# Designing a minibinder for a Castellaniella CZB domain-containing protein

Target sequence: MQAVIGRVAVGAFLTSVKLDHAIWKNRVYQQIIDGAFETGLSDHTSCRLGKWYYEGLGARFYCHTAGYRAIEAPHAAVHRHGLDALAAGGEGDWDGMMQHLLTMESASREVVNAIDRLQAEAA

Starting binder: SKKMKKLIKSIMDELEEEAKELRKKMIPELKAEAKFMEEAYKKDGDIDDDDIKEFMDIAKAILKNN

A model of the two together, with the target as the first chain:
């Protein structure tokens, strides 16, 4: 019963998390284009994936899967390096900003891979 | 700077295209999951109230972001 419920919730949710991160990253890039460099962008614990992961159905039903466990580090890295890129850009450290953006994008691919793995495991 | 802004705008265009494709994918996935929830609920309480609330919160979040 619980495994069925977890499966019902996970498909559309995990796709929507990919959308959330595309939007989140776009906001990082928009801040850079605008020269704003200050933002209320979420960290990895306060976004929808983070809440699902630490407090929601992810923690309840998927905590033992390889895909679930593969999410945490790269997910934290996406948010950390995106915010660090804005901080570096705000200080005029363009090389540091670009290095953080590259790391953010590499971590983002790892999150997508982990999410795809989890979706396959839940199927 | 001009070169950097052009690169960033290109990345943003790719992100918007990715977002568009993800939005197209989510609606049929949500419909399939809602149908599955409906069938599980008809089977004499296979789904508890917490599970329903979590699904509804996810569905609301998806619709709000679209």
């Amino acid at each position: 019963m619980q495994a069925v419920i977890g499966r019902v919730a996970v498909g559309a949710f995990l796709t929507s998390v990919k959308l959330d991160h595309a939007i989140w990253k776009n906001r990082v890039y928009q801040q850079i284009i605008d020269g704003a460099f200050e933002t209320g962008l979420s960290d990895h614990t306060s976004c929808r994936l983070g809440k699902w992961y630490y407090e929601g159905l992810g923690a309840r039903f998927y905590c033992h899967t390889a895909g679930y466990r593969a999410i945490e580090a790269p997910h934290a890295a996406v948010h950390r390096h995106g915010l660090d890129a804005l901080a570096a850009g705000g200080e005029g450290d363009w090389d540091g900003m670009m290095q953080h953006l590259l790391t953010m994008e590499s971590a983002s691919r790892e999150v997508v891979n982990a999410i795809d793995r989890l979706q396959a495991e839940a199927a | 700077s001009k070169k950097m802004k052009k690169l960033i705008k290109s990345i943003m265009d790719e992100l918007e295209e990715e977002a568009k494709e993800l939005r197209k994918k989510m609606i049929p996935e949500l419909k399939a999951e809602a149908k599955f929830m409906e069938e599980a609920y008809k089977k004499d309480g296979d789904i508890d109230d917490d599970d329903i609330k979590e699904f509804m919160d996810i569905a609301k979040a998806i619709l709000k972001n679209n």

All structures and binding outcomes here are computed predictions, not measurements.

## The first helix and the second

Binder Arg23 rests against target Leu19, while binder Phe55 has no steady target contact. What do R23Y and F55I do together?

Result: The design is predicted to bind more weakly, so the starting binder remains the incumbent. Its placement is too uncertain for contacts to explain why.

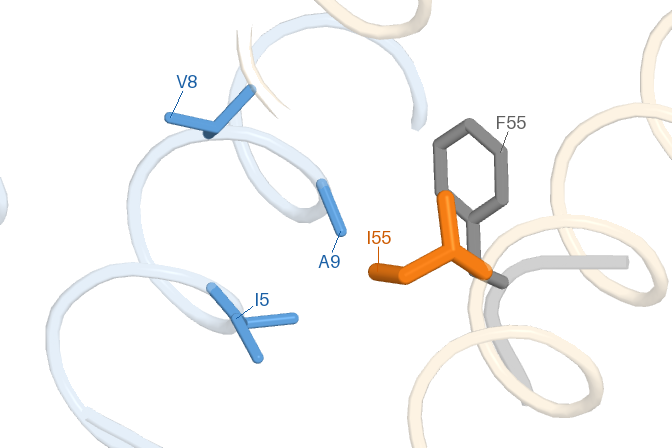
F55I near target Ile5, Val8 and Ala9, with the old side chain gray, the new one orange and target residues blue. Here and below, any dashes link polar atoms that lie close in one sampled model; the description keeps to bonds found in a majority of the models.

Binder Leu15 sits among target Ala22, Lys25, Asn26 and Tyr29, and binder Leu22 meets target Lys18 and Leu19. How do L15F and L22V fare?

Result: The modelled interaction gets far weaker, with no reliable binding arrangement. Crowding at position 15 or lost reach at 22 could be responsible.

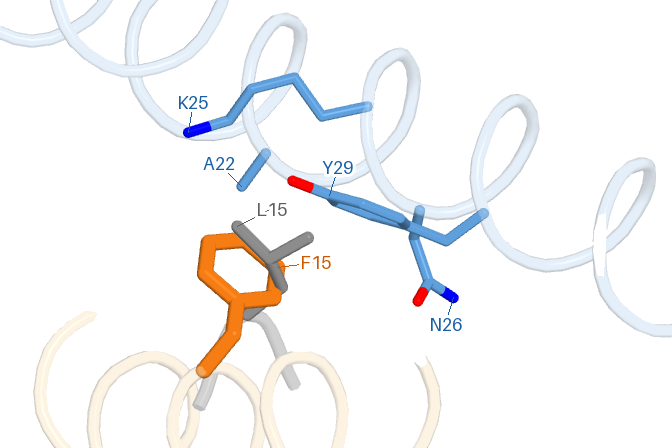
L15F among target Ala22, Lys25, Asn26 and Tyr29.

Binder Glu16 grazes target Asn26. On the binder's second helix, Asp51 touches target Ile5 and forms a salt bridge with Arg60. What follows from E16A and D51F?

Result: The design is predicted to bind more tightly and becomes the incumbent. Ala16 has no steady contact, while Phe51 lies against target Ile5, Gly6 and Leu57. Burying this nonpolar patch may help, as may alanine's preference for helices.

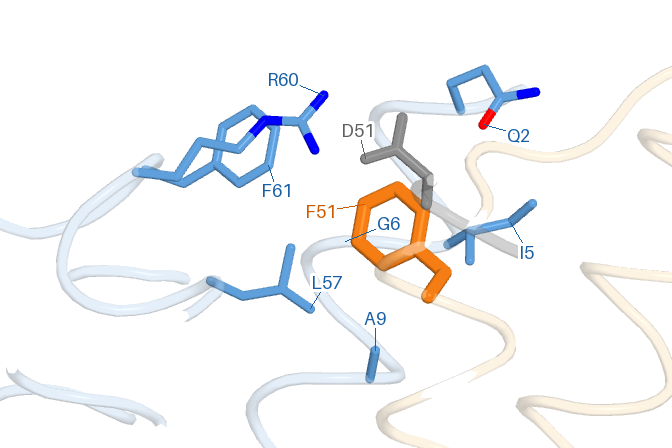
D51F with target Ile5, Gly6, Leu57 and Arg60.

## The first helix and the connecting loop

Binder Ile11 leans on target Tyr29, and binder Arg23 on target Leu19. What happens with I11V and R23H?

Result: The predicted effect is negative. Val11 still meets Tyr29, but His23 only brushes Leu19. Both replacements are shorter and may cover less surface.

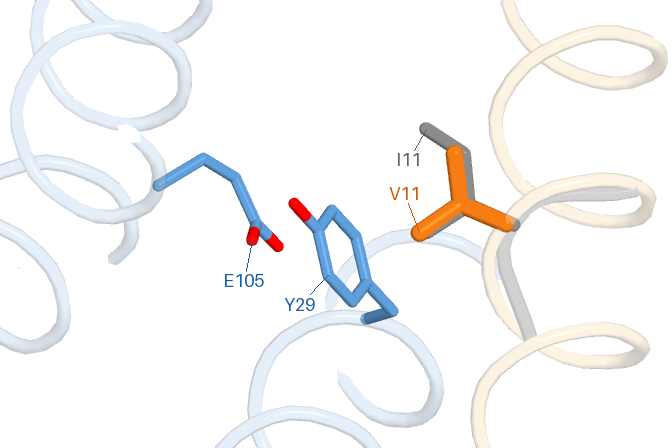
I11V beside target Tyr29 and Glu105.

Binder Glu39 contacts target Met1, and Asp48 in the binder's loop now pairs with target Arg60. How does the interface respond to E39F and D48W?

Result: The modelled interaction gets weaker. Phe39 hardly reaches Met1, and Trp48 meets target Gln2 and Ile5 in place of the salt bridge. Contacts lost farther away, with target Ala12, Thr15 and Leu19, suggest that the first helix shifts.

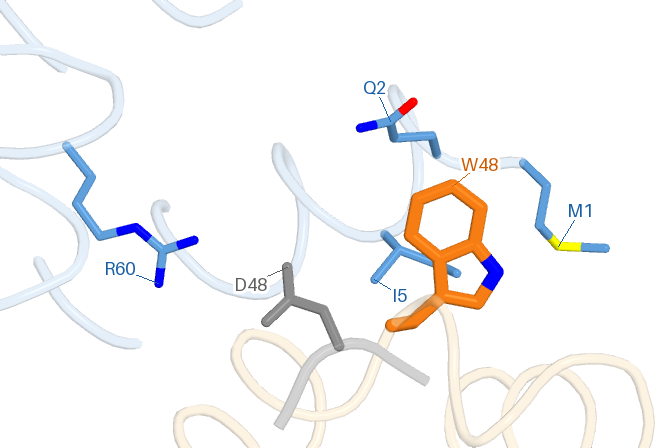
D48W with target Met1, Gln2, Ile5 and Arg60.

Binder Leu15 occupies the site between target Ala22 and Tyr29, while binder Phe36 covers target Val4 and Val8. What do L15I and F36I change?

Result: The pair is predicted to be neutral, and the incumbent stays. Ile15 loses target Lys25 but keeps its other neighbours, and Ile36 meets target Val4 and Ile5. Both sites appear to accept this alternative hydrophobic shape.

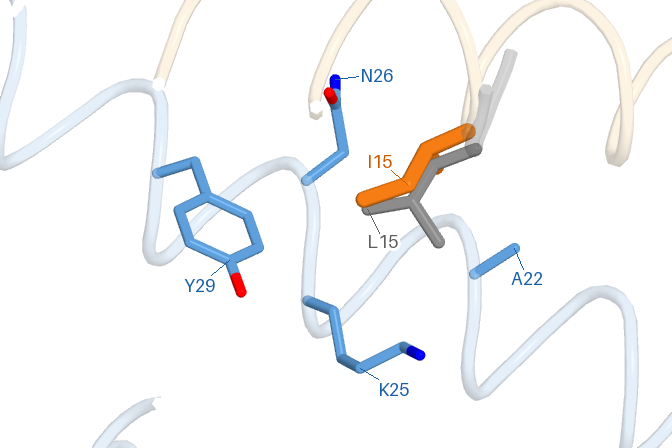
L15I among target Ala22, Lys25, Asn26 and Tyr29.

## Along the target helix, from Ala12 to Ile33

Binder Met12 touches target Asn26, Tyr29 and Gln30. Binder Leu22 meets target Lys18 and Leu19, and binder Lys25 touches target Thr15 near the like-charged Lys18. What comes of M12F, L22N and K25R?

Result: Predicted binding is far weaker, and the binder cannot be placed reliably. Asparagine may forfeit hydrophobic contact at 22, though the other substitutions could also matter.

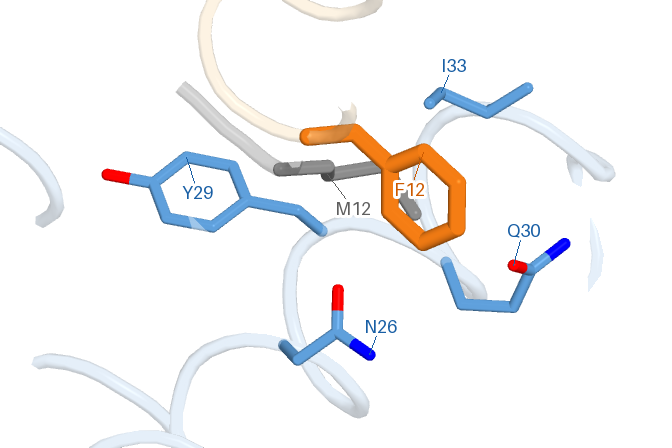
M12F near target Asn26, Tyr29, Gln30 and Ile33.

Binder Glu18 skims target Ala22, one of the residues surrounding binder Leu15. What if L15F is paired with E18Q?

Result: The pair is predicted to be strongly deleterious, leaving the binding geometry uncertain. Binder Leu22 is intact this time, which adds to the suspicion that a ring fits poorly at 15.

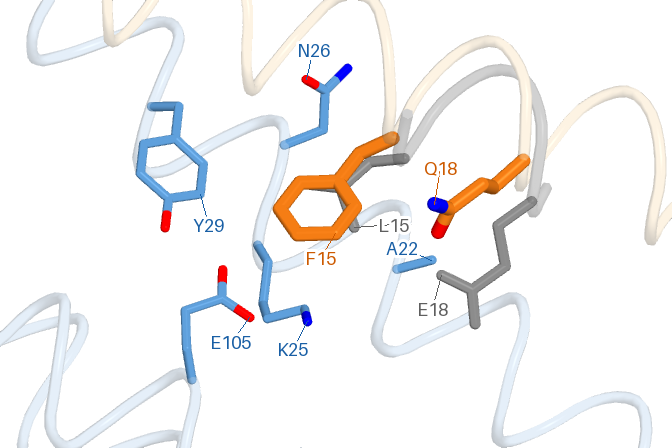
L15F and E18Q with target Ala22, Lys25, Asn26 and Tyr29.

Binder Leu22 and Met26 share target Leu19, with Met26 also reaching Thr15 and Ser16. Binder Glu29 touches target Ala12 and hydrogen-bonds to Thr15. How do L22W, M26F and E29V fare?

Result: The modelled interaction gets much weaker. Trp22 meets target Thr15, Ser16 and Leu19, Phe26 meets Ala12 and Thr15, and Val29 has no steady partner. The lost hydrogen bond and the added bulk are both plausible causes.

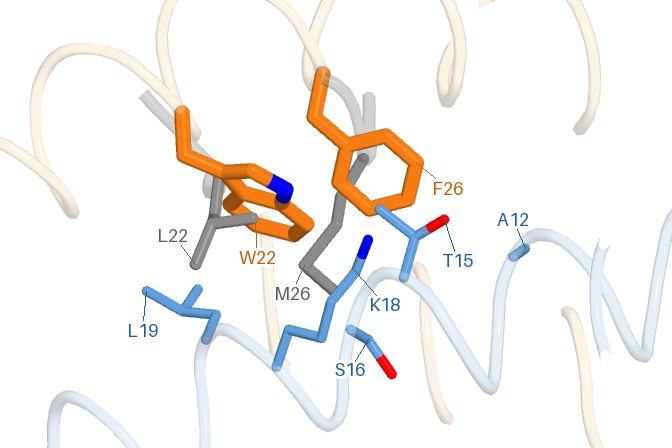
M26F and L22W with target Ala12, Thr15, Ser16, Lys18 and Leu19.

Binder Leu7 brushes target Met98, while binder Leu15 and Met26 sit against the target patches around Ala22 and Ser16, respectively. What do L7I, L15Q and M26E bring?

Result: The predicted effect is strongly negative, with no dependable placement. Burying an amide at 15 or a charge at 26 may be costly, because polar groups need partners when they leave water.

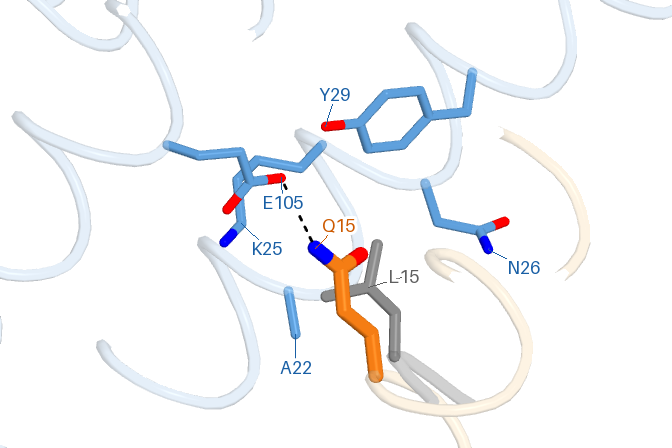
L15Q among target Ala22, Lys25, Asn26 and Tyr29.

Binder Met26 spans target Thr15, Ser16 and Leu19. Binder Glu18 lightly touches target Ala22, as binder Asp44 does target Met1 and Gln2. What about E18K, M26T and D44E?

Result: The design is predicted to bind far more weakly. Without a trustworthy structure, contacts cannot distinguish the charge reversal at 18 from the other substitutions as the cause.

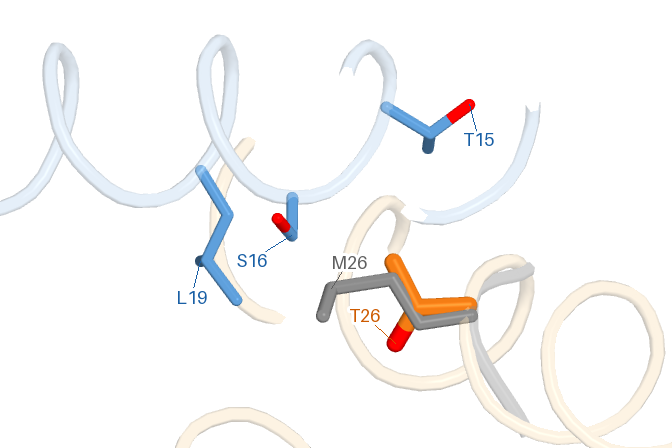
M26T beside target Thr15, Ser16 and Leu19.

Binder Ile8 nestles against target Tyr29, Ile32 and Ile33, and binder Leu15 also touches Tyr29. What is the effect of I8L with L15F?

Result: The modelled interaction becomes far weaker, and its geometry is unresolved. L15F is common to three large predicted losses, suggesting a tight site, although it is never tested alone.

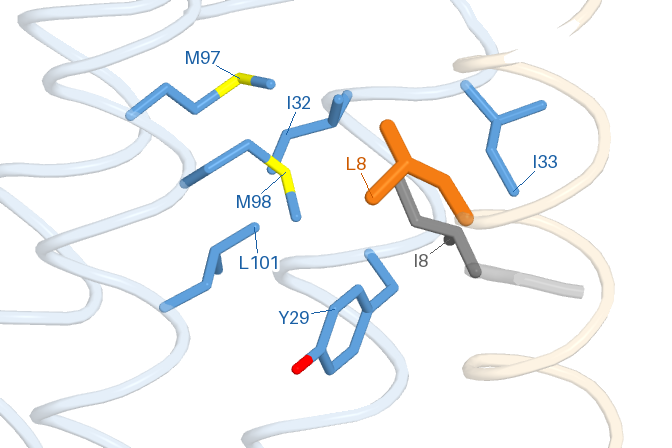
I8L with target Tyr29, Ile32, Ile33, Met97 and Met98.

## The target's N-terminal stretch

Binder Glu39 and Ala40 both contact target Met1, and Ala40 also meets target Ile5. Where do E39D and A40S lead?

Result: Predicted binding is essentially unchanged, so the incumbent stays. Asp39 loses steady contact and Ser40 only grazes Ile5, suggesting that this edge contributes little.

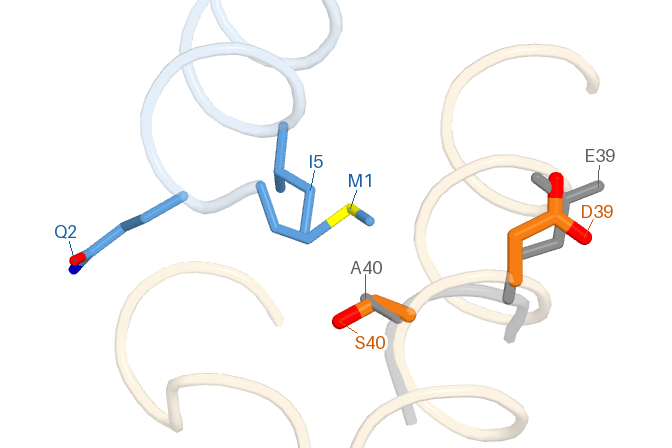
A40S and E39D near target Met1, Gln2 and Ile5.

Binder Glu33 touches target Ala9, while binder Met26 still covers target Thr15, Ser16 and Leu19. What happens when M26T accompanies E33F?

Result: The pair is predicted to be beneficial and is carried forward. Thr26 keeps only Ser16, while Phe33 covers target Ile5, Val8 and Ala9, a nonpolar patch that plausibly suits a ring better than a charge. Binder Asp57 also gains a salt bridge to target Arg48, and binder Asn65 a hydrogen bond to target Asp20. In this setting, Met26 is dispensable.

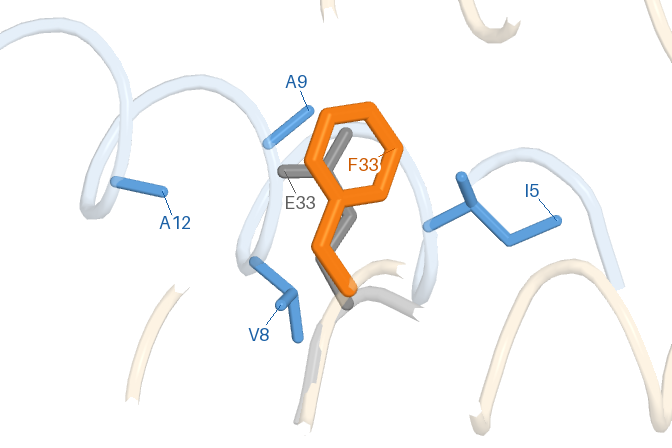
E33F with target Ile5, Val8, Ala9 and Ala12.

Binder Glu17 has no steady target contact, binder Asp48 pairs with target Arg60, and binder Glu54 lies against target Phe13 and Leu57. How do E17D, D48K and E54M fare?

Result: The modelled interaction gets stronger, giving a new incumbent. Neither Asp17 nor Lys48 steadily touches the target, while Met54 meets target Ala9, Val10 and Phe13. Hydrophobic burial may outweigh the lost salt bridge, though no substitution is isolated.

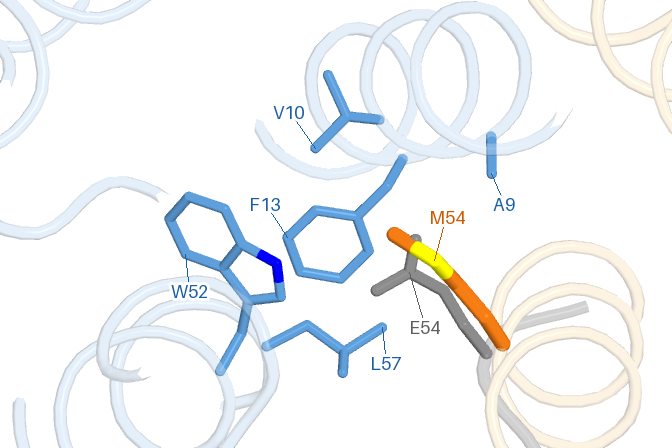
E54M with target Ala9, Val10, Phe13, Trp52 and Leu57.

## Around target Tyr29

Binder Ile11 rests on target Tyr29, and binder Ala40 now only skims target Ile5. What do I11T and A40S do?

Result: The predicted effect is negative, and the incumbent stays. Thr11 keeps Tyr29 and Ser40 brushes target Met1, while binder Phe33 loses target Ile5. Since A40S earlier belonged to a neutral pair, reduced hydrophobic bulk at 11 is the likelier cause, consistent with the I11V design.

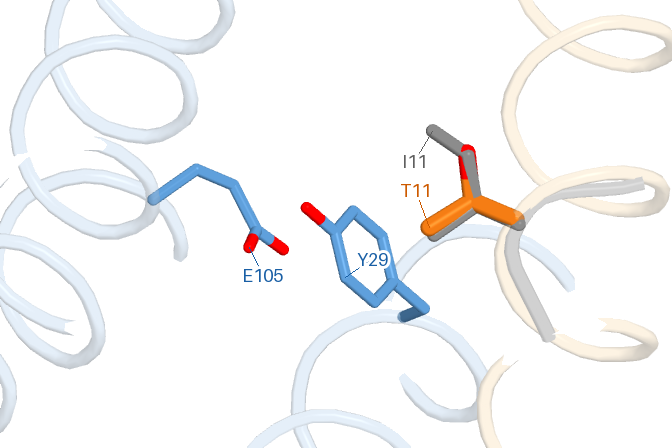
I11T beside target Tyr29 and Glu105.

## The whole interface

The best design carries E16A, E17D, M26T, E33F, D48K, D51F and E54M, and is predicted to bind far more tightly than the starting binder.

Final sequence: SKKMKKLIKSIMDELADEAKELRKKTIPELKAFAKFMEEAYKKDGDIKDDFIKMFMDIAKAILKNN

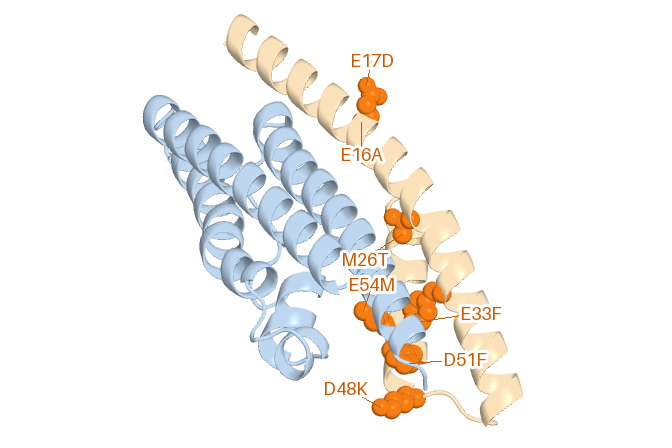
The final complex, with the target pale blue, the binder pale orange and side chains that differ from the start as orange spheres.

The predictions favor a long hydrophobic face along the target's first helix. Binder Phe33, Phe51 and Met54 replace acidic residues and cover the largely nonpolar target surface from Ile5 to Phe13, although each arrived with other substitutions. Nearby, binder position 36 accepts phenylalanine or isoleucine.

Farther along, the predictions favor keeping binder Ile8, Ile11 and Met12 around target Tyr29, leucine or isoleucine at binder position 15, binder Leu22 against target Leu19, and the hydrogen bond from binder Glu29 to target Thr15. Judging from combined substitutions, they disfavor aromatic or polar residues at binder position 15, smaller ones at 11, rings at 23, and replacing Leu22.